A nanobody against an actinomycete NUDIX domain protein

The starting design is a nanobody modelled against a patch near the N-terminus of a NUDIX domain-containing protein from Actinomycetes. The structures and binding effects described here are all computed, and none has been measured. Residues are numbered sequentially along each chain, without an antibody numbering scheme.

Target: MEMIDFVDADDRVVGRGQRGGARDAGLHYRVAATVVLSADRVLVYRRPGTAGVYPGHHDVLVGGTVRSGESYRQAAERELAEEFGIRPVLREAVRERRESPIGPCHLAVYLAEARGRLRPDPAEVDHHELLSVAEVLARPPRPFVAVGLAVLRRLFREHPDAFRREPLP

Starting design: QVQLVESGGGLVQAGDSLRLSCAASGRLDGTVAIGWFRQAPGKERERVASIYLFVGKTDYADSVKGRFTISRDNAKRTLYLQMNTLKPEDTAVYYCAAFLSDNKWYWGQGTQVTVSS

The target offers strand residues, including F6 and V14, a loop from Q18 to A22, and helical D24 and A25, followed by G26 and L27. In the binder's CDR1, V32 rests on target F6. In CDR2, Y52, F54 and V55 gather around target V14, while Y52 also reaches L27 and hydrogen bonds to the backbone of A25 and G26. Binder K57 forms a salt bridge with target D8. From CDR3, F99 lies among target F6, G21, A22, A25 and L27, while S101 and N103 follow the Q18 loop. Binder W105 and the framework residues F37 and R47 meet the target around D24 to G26.

Each candidate carries one or more replacements in the binder and is compared with the baseline, the best design up to that point.

The candidate A33M scores far above the starting design and becomes the baseline. Alanine at this CDR1 position only grazes target A25, whereas methionine packs against it. A longer, flexible, nonpolar side chain probably fills space beside the small helical residue. The gain comes even though binder Y52 loses its hydrogen bond to the backbone of target G26.

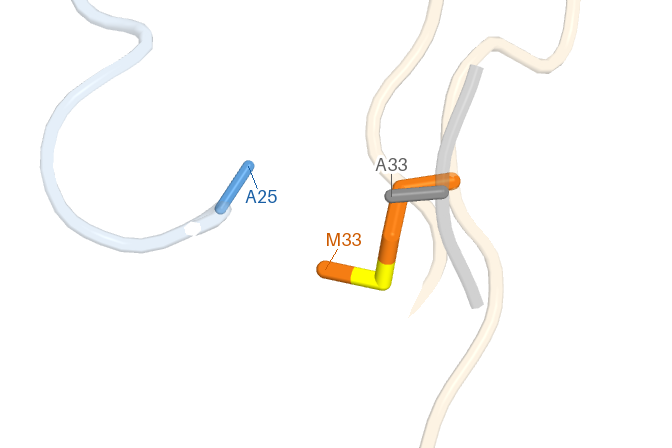
A33M beside target A25, with the old side chain in gray, the new one in orange and the target's residues in blue. These views use one predicted model apiece and draw its polar contacts as dashes; the text counts only contacts that most of the models share.

With N103G in CDR3, the ranking is essentially unchanged, and the baseline stays. Asparagine lies against target Q18 and G20 and hydrogen bonds to the backbone of R19. Glycine merely brushes the loop, while binder F99 picks up contact with target G20. Either the asparagine contributes little, or the new contact offsets its loss.

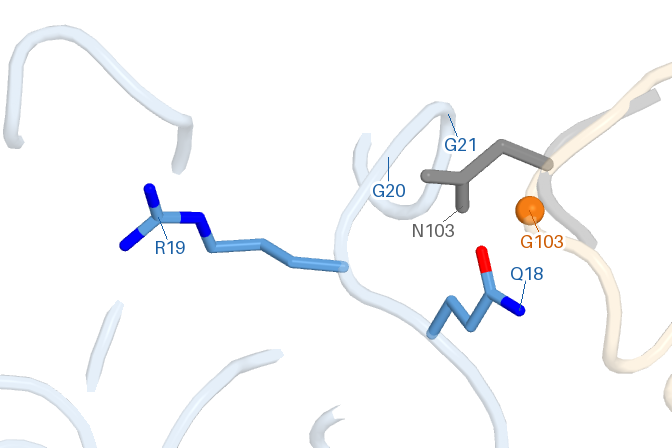
N103G with target Q18, R19, G20 and G21.

Y52M+S101Y ranks far worse than the baseline. The calculation cannot place this candidate with confidence, so only the old contacts are known. Y52 lies on target V14 and L27 and bonds to the backbone of A25, while S101 pairs backbone to backbone with target Q18. Losing the ring at one site or adding one at the other could be responsible.

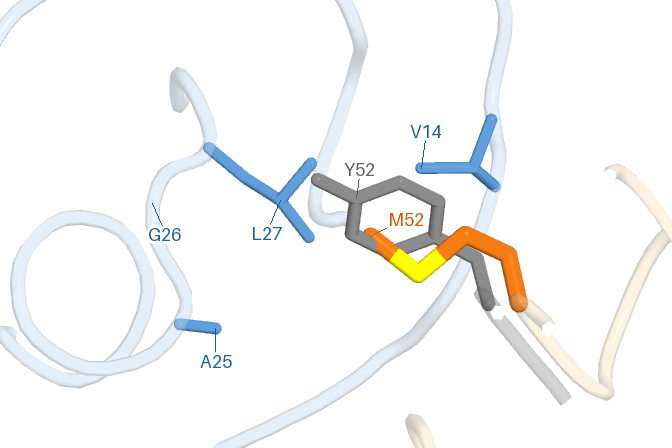
Y52M with target V14, A25, G26 and L27.

The calculation strongly disfavors K57Y+F99S, for which it finds no reliable binding geometry. Tyrosine cannot reproduce the charge pairing of K57 with target D8, and serine is too small and polar to cover the surface from target F6 to L27 as F99 does. Both losses are plausible causes, and this pair cannot separate them.

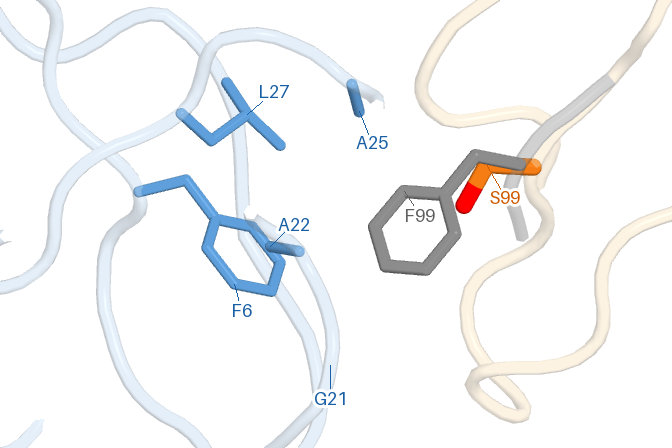
F99S laid onto the earlier design's pose, with target F6, G21, A22, A25 and L27.

Y52R+K57M also scores far below the baseline, and its placement is uncertain. Within CDR2, it removes the positive charge that pairs with target D8 and introduces one where tyrosine meets the nonpolar V14 and L27. The net charge is preserved, which suggests that charge alone is no substitute for the particular contacts of these residues.

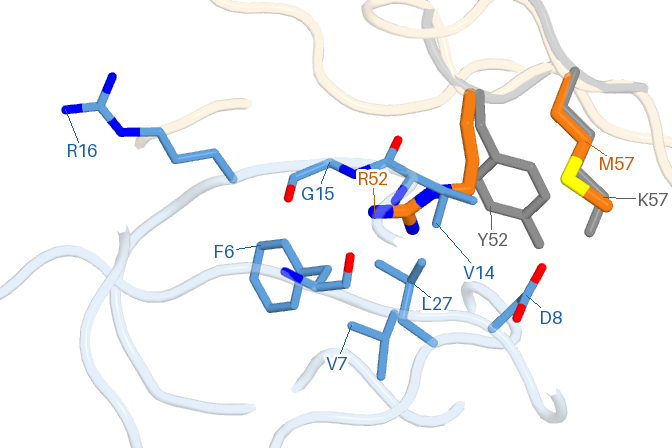
Y52R+K57M laid onto the earlier design's pose, with target residues including D8, V14 and L27.

On its own, K57G ranks far worse and yields no dependable model of the complex. Here the effect belongs to one position. Glycine removes the salt bridge to target D8 and may also loosen CDR2. Loss of the bridge is the simplest inference, and it fits the earlier tyrosine and methionine candidates too.

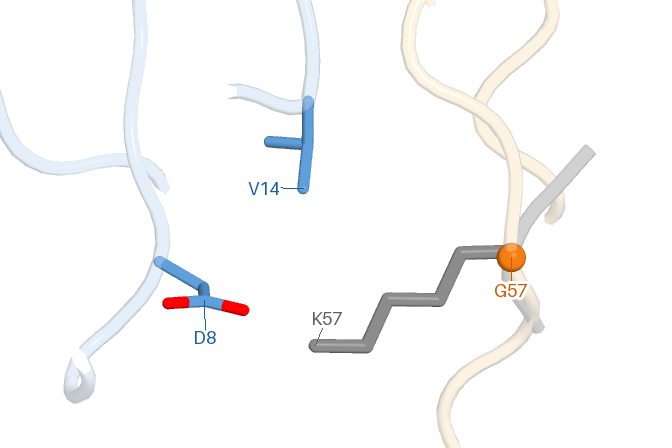
K57G laid onto the earlier design's pose, with target D8 and V14.

F99I scores below the baseline. Phenylalanine spans target F6, G21, A22, A25 and L27, but isoleucine keeps only the contact with A22. Both side chains are hydrophobic, so the likely difference is shape: a short, branched residue cannot stretch from strand to helix as the broad ring does.

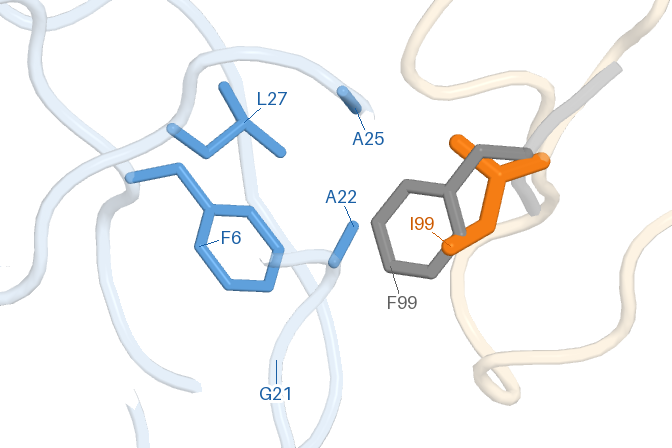
F99I with target F6, G21, A22, A25 and L27.

For Y52P+D102A, the ranking is far worse, and no trustworthy pose emerges. Proline gives up the ring and hydroxyl of Y52, which serve target V14, L27 and A25, and it constrains the CDR2 backbone. Binder D102 hardly meets target Q18. That makes position 52 the likelier cause, although the alanine is not tested separately.

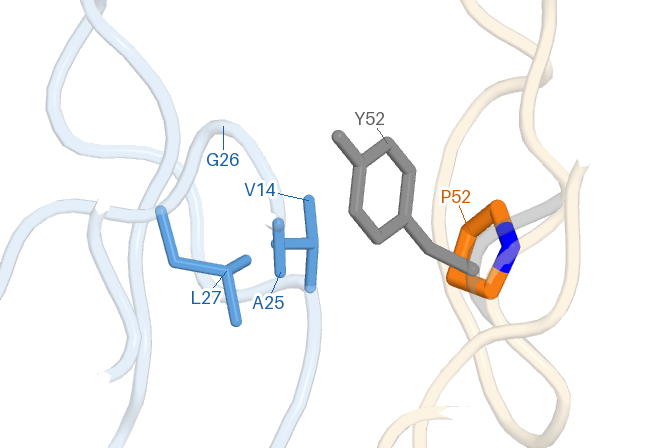
Y52P laid onto the earlier design's pose, with target V14, A25, G26 and L27.

Y52G+F99V is heavily disfavored by the calculation, which leaves its position on the target unresolved. In the baseline, both aromatic rings touch target L27, with Y52 extending to V14 and F99 to F6. Glycine and valine would probably leave much of this nonpolar surface uncovered, though their individual shares of the loss are unknown.

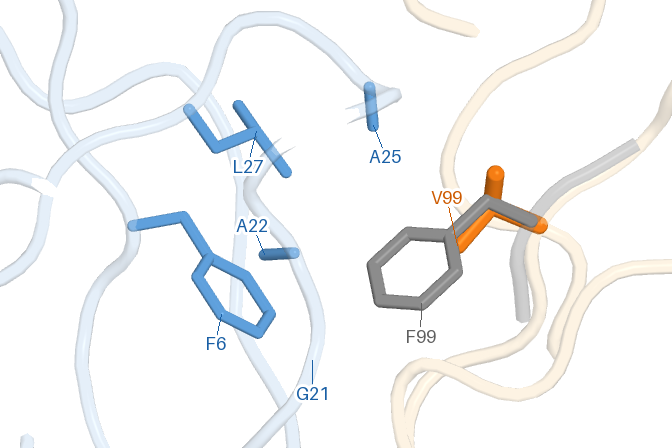
F99V laid onto the earlier design's pose, with target F6, G21, A22, A25 and L27.

The candidate Y52I+N103Y scores far below the baseline, without a credible docked structure. Isoleucine remains nonpolar but cannot make the tyrosine's side-chain hydrogen bond to target A25. At binder position 103, a bulky ring replaces the amide lying along target Q18 to G20. The result does not show whether that ring would be tolerated alone.

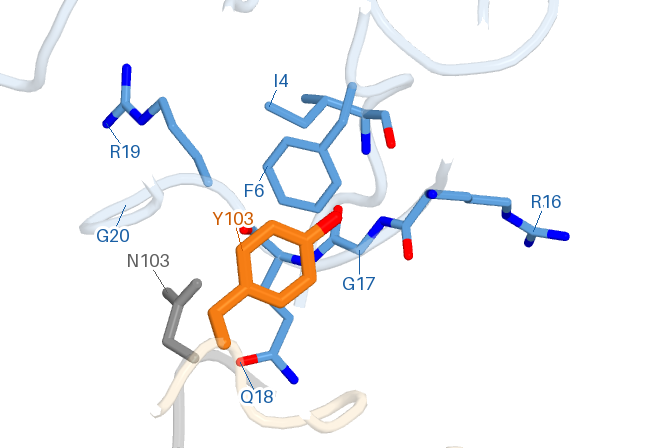
N103Y laid onto the earlier design's pose, with target residues including Q18, R19 and G20.

Y52M, now by itself, ranks far worse than the baseline. Again the complex cannot be modelled with confidence. Methionine could in principle touch target V14 and L27, but it has neither a rigid ring nor a hydroxyl for the backbone of A25. This replacement is enough to account for the result of Y52M+S101Y, leaving the effect of S101Y unknown.

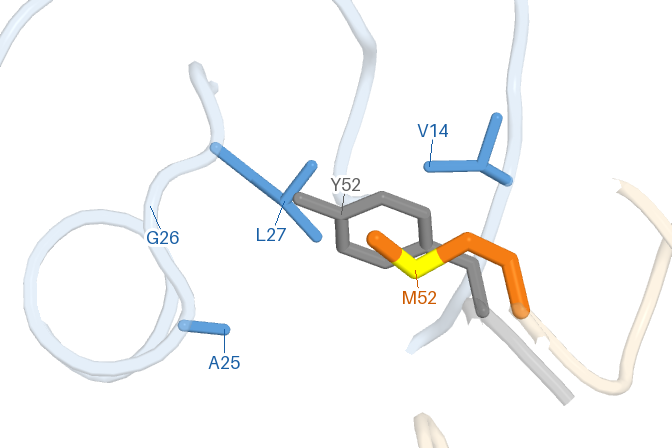
The single replacement Y52M with target V14, A25, G26 and L27.

Y52F+F99T is strongly disfavored, and no convincing pose is found. Phenylalanine keeps the ring at position 52 but lacks the hydroxyl that can bond to target A25. Threonine removes the broad ring that reaches target F6 and L27. With both changed together, the outcome cannot be assigned to the missing hydroxyl.

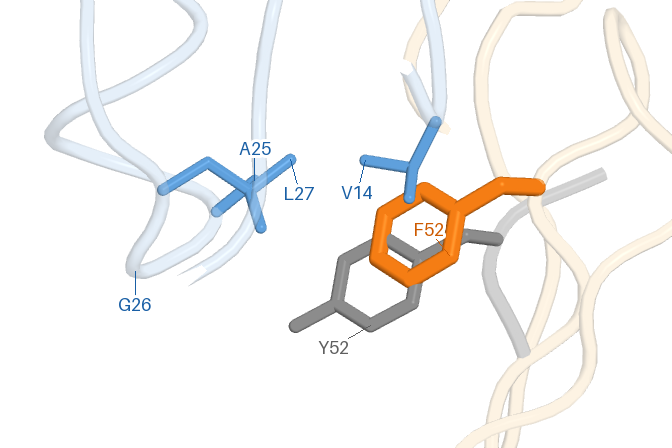
Y52F with target V14, A25, G26 and L27.

F54L scores above the baseline and is carried forward alongside A33M. In the baseline model, this CDR2 phenylalanine lies over target V13, V14 and G15. Leucine shifts the contact along the strand to V14, G15 and R16. The smaller aliphatic side chain may fit the strand surface more closely, although the contacts alone do not establish why it is favored.

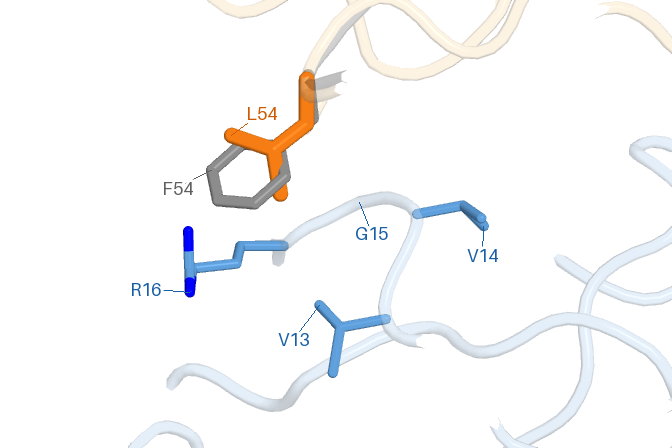
F54L with target V13, V14, G15 and R16.

F99Q ranks worse than the new baseline. Glutamine hydrogen bonds to the backbone of target G21 and still touches A25, but gives up F6, A22 and L27. Elsewhere, binder M33 and W105 lose their packing on target A25 as Y52 gains it, and N103 comes away from target G20. As with isoleucine, reduced coverage seems to be the cost, and a new hydrogen bond does not repay it.

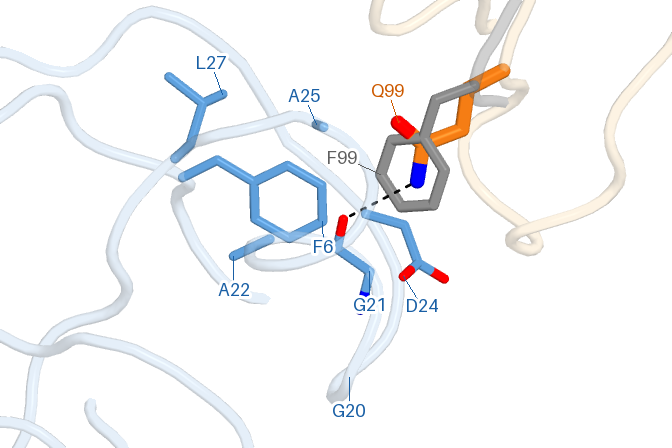
F99Q with target residues including F6, G21, A22, A25 and L27.

M33W scores far below the baseline, with no reliable placement on the target. Methionine packs against target A25, which binder F99 and W105 also touch. A large, rigid indole may simply not fit in this shared space, so the earlier gain from methionine is unlikely to reflect bulk alone.

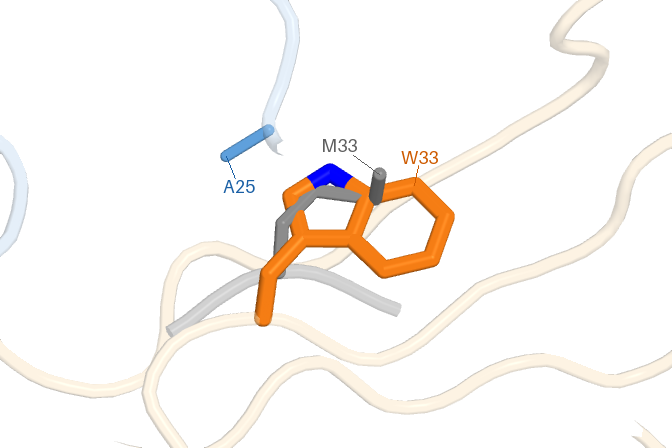
M33W with target A25.

The calculation likewise strongly disfavors M33N and cannot settle on a pose. Asparagine is shorter than methionine, and its polar amide is a poor partner for the methyl group of target A25. Together, the residues tried here suggest that position 33 needs reach, flexibility and nonpolar character at once.

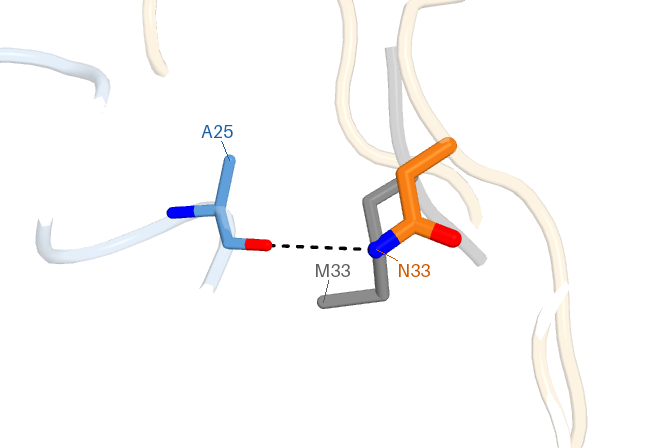
M33N with target A25.

Y52F+S101R ranks far worse than the baseline. This time the new contacts can be read: F52 still lies on target V14 and L27, and R101 keeps the backbone pairing with target Q18. The hydrogen bond from position 52 to the backbone of target A25 is gone. That points toward a role for the hydroxyl, but the arginine's bulk and charge could also contribute.

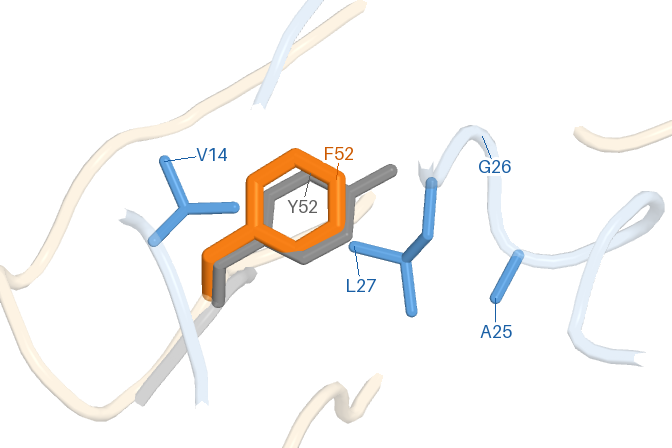
Y52F, from the candidate that also carries S101R, with target V14, A25, G26 and L27.

D102N+N103L is favored by the calculation and becomes the baseline. Position 102 sheds its negative charge but remains only in glancing contact with target Q18. N103, which in the preceding baseline packs only on target G20, gives way to a leucine that covers both Q18 and G20, while binder F99 loses contact with target G21. Better nonpolar packing along the loop is a reasonable explanation, but neither replacement is isolated.

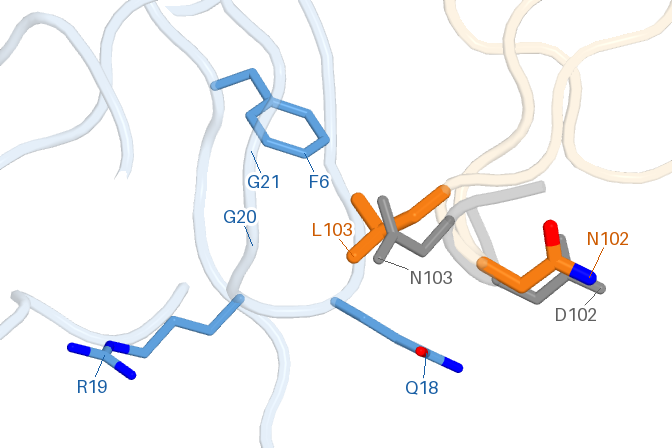
D102N+N103L with target F6, Q18, R19, G20 and G21.

The best design overall carries A33M+F54L+D102N+N103L. It ranks far better than the starting design, and its interface is predicted with confidence.

Final design: QVQLVESGGGLVQAGDSLRLSCAASGRLDGTVMIGWFRQAPGKERERVASIYLLVGKTDYADSVKGRFTISRDNAKRTLYLQMNTLKPEDTAVYYCAAFLSNLKWYWGQGTQVTVSS

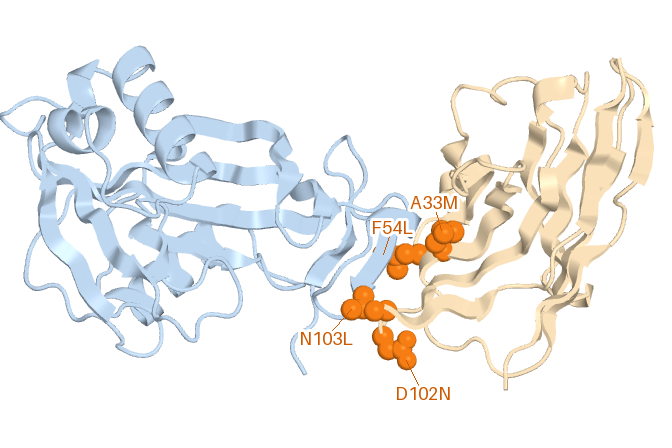
The whole final complex, with the target in pale blue, the binder in pale orange and the side chains that differ from the start as orange spheres.

Against this target, the predictions favor a binder that covers the nonpolar surface of F6, V14, A22, A25 and L27 with closely fitting side chains. Binder position 52 is best left as tyrosine, which combines packing on target V14 and L27 with a hydrogen bond to the backbone of A25. Position 99 favors the broad ring of phenylalanine, and position 57 favors a lysine that pairs with target D8. At position 33, flexible, nonpolar methionine gives the largest predicted gain.

Around this core, the calculation prefers leucine at binder position 54, on the target's V14 strand, and N102 together with L103 along the Q18 loop. Binder S101 keeps its backbone pairing with that loop, while V32, R47, V55 and W105 supply packing that no candidate tests. The predictions argue against removing the tyrosine at 52 or the charge at 57, putting a smaller or polar residue at 99, and placing a bulky ring or a polar amide at 33.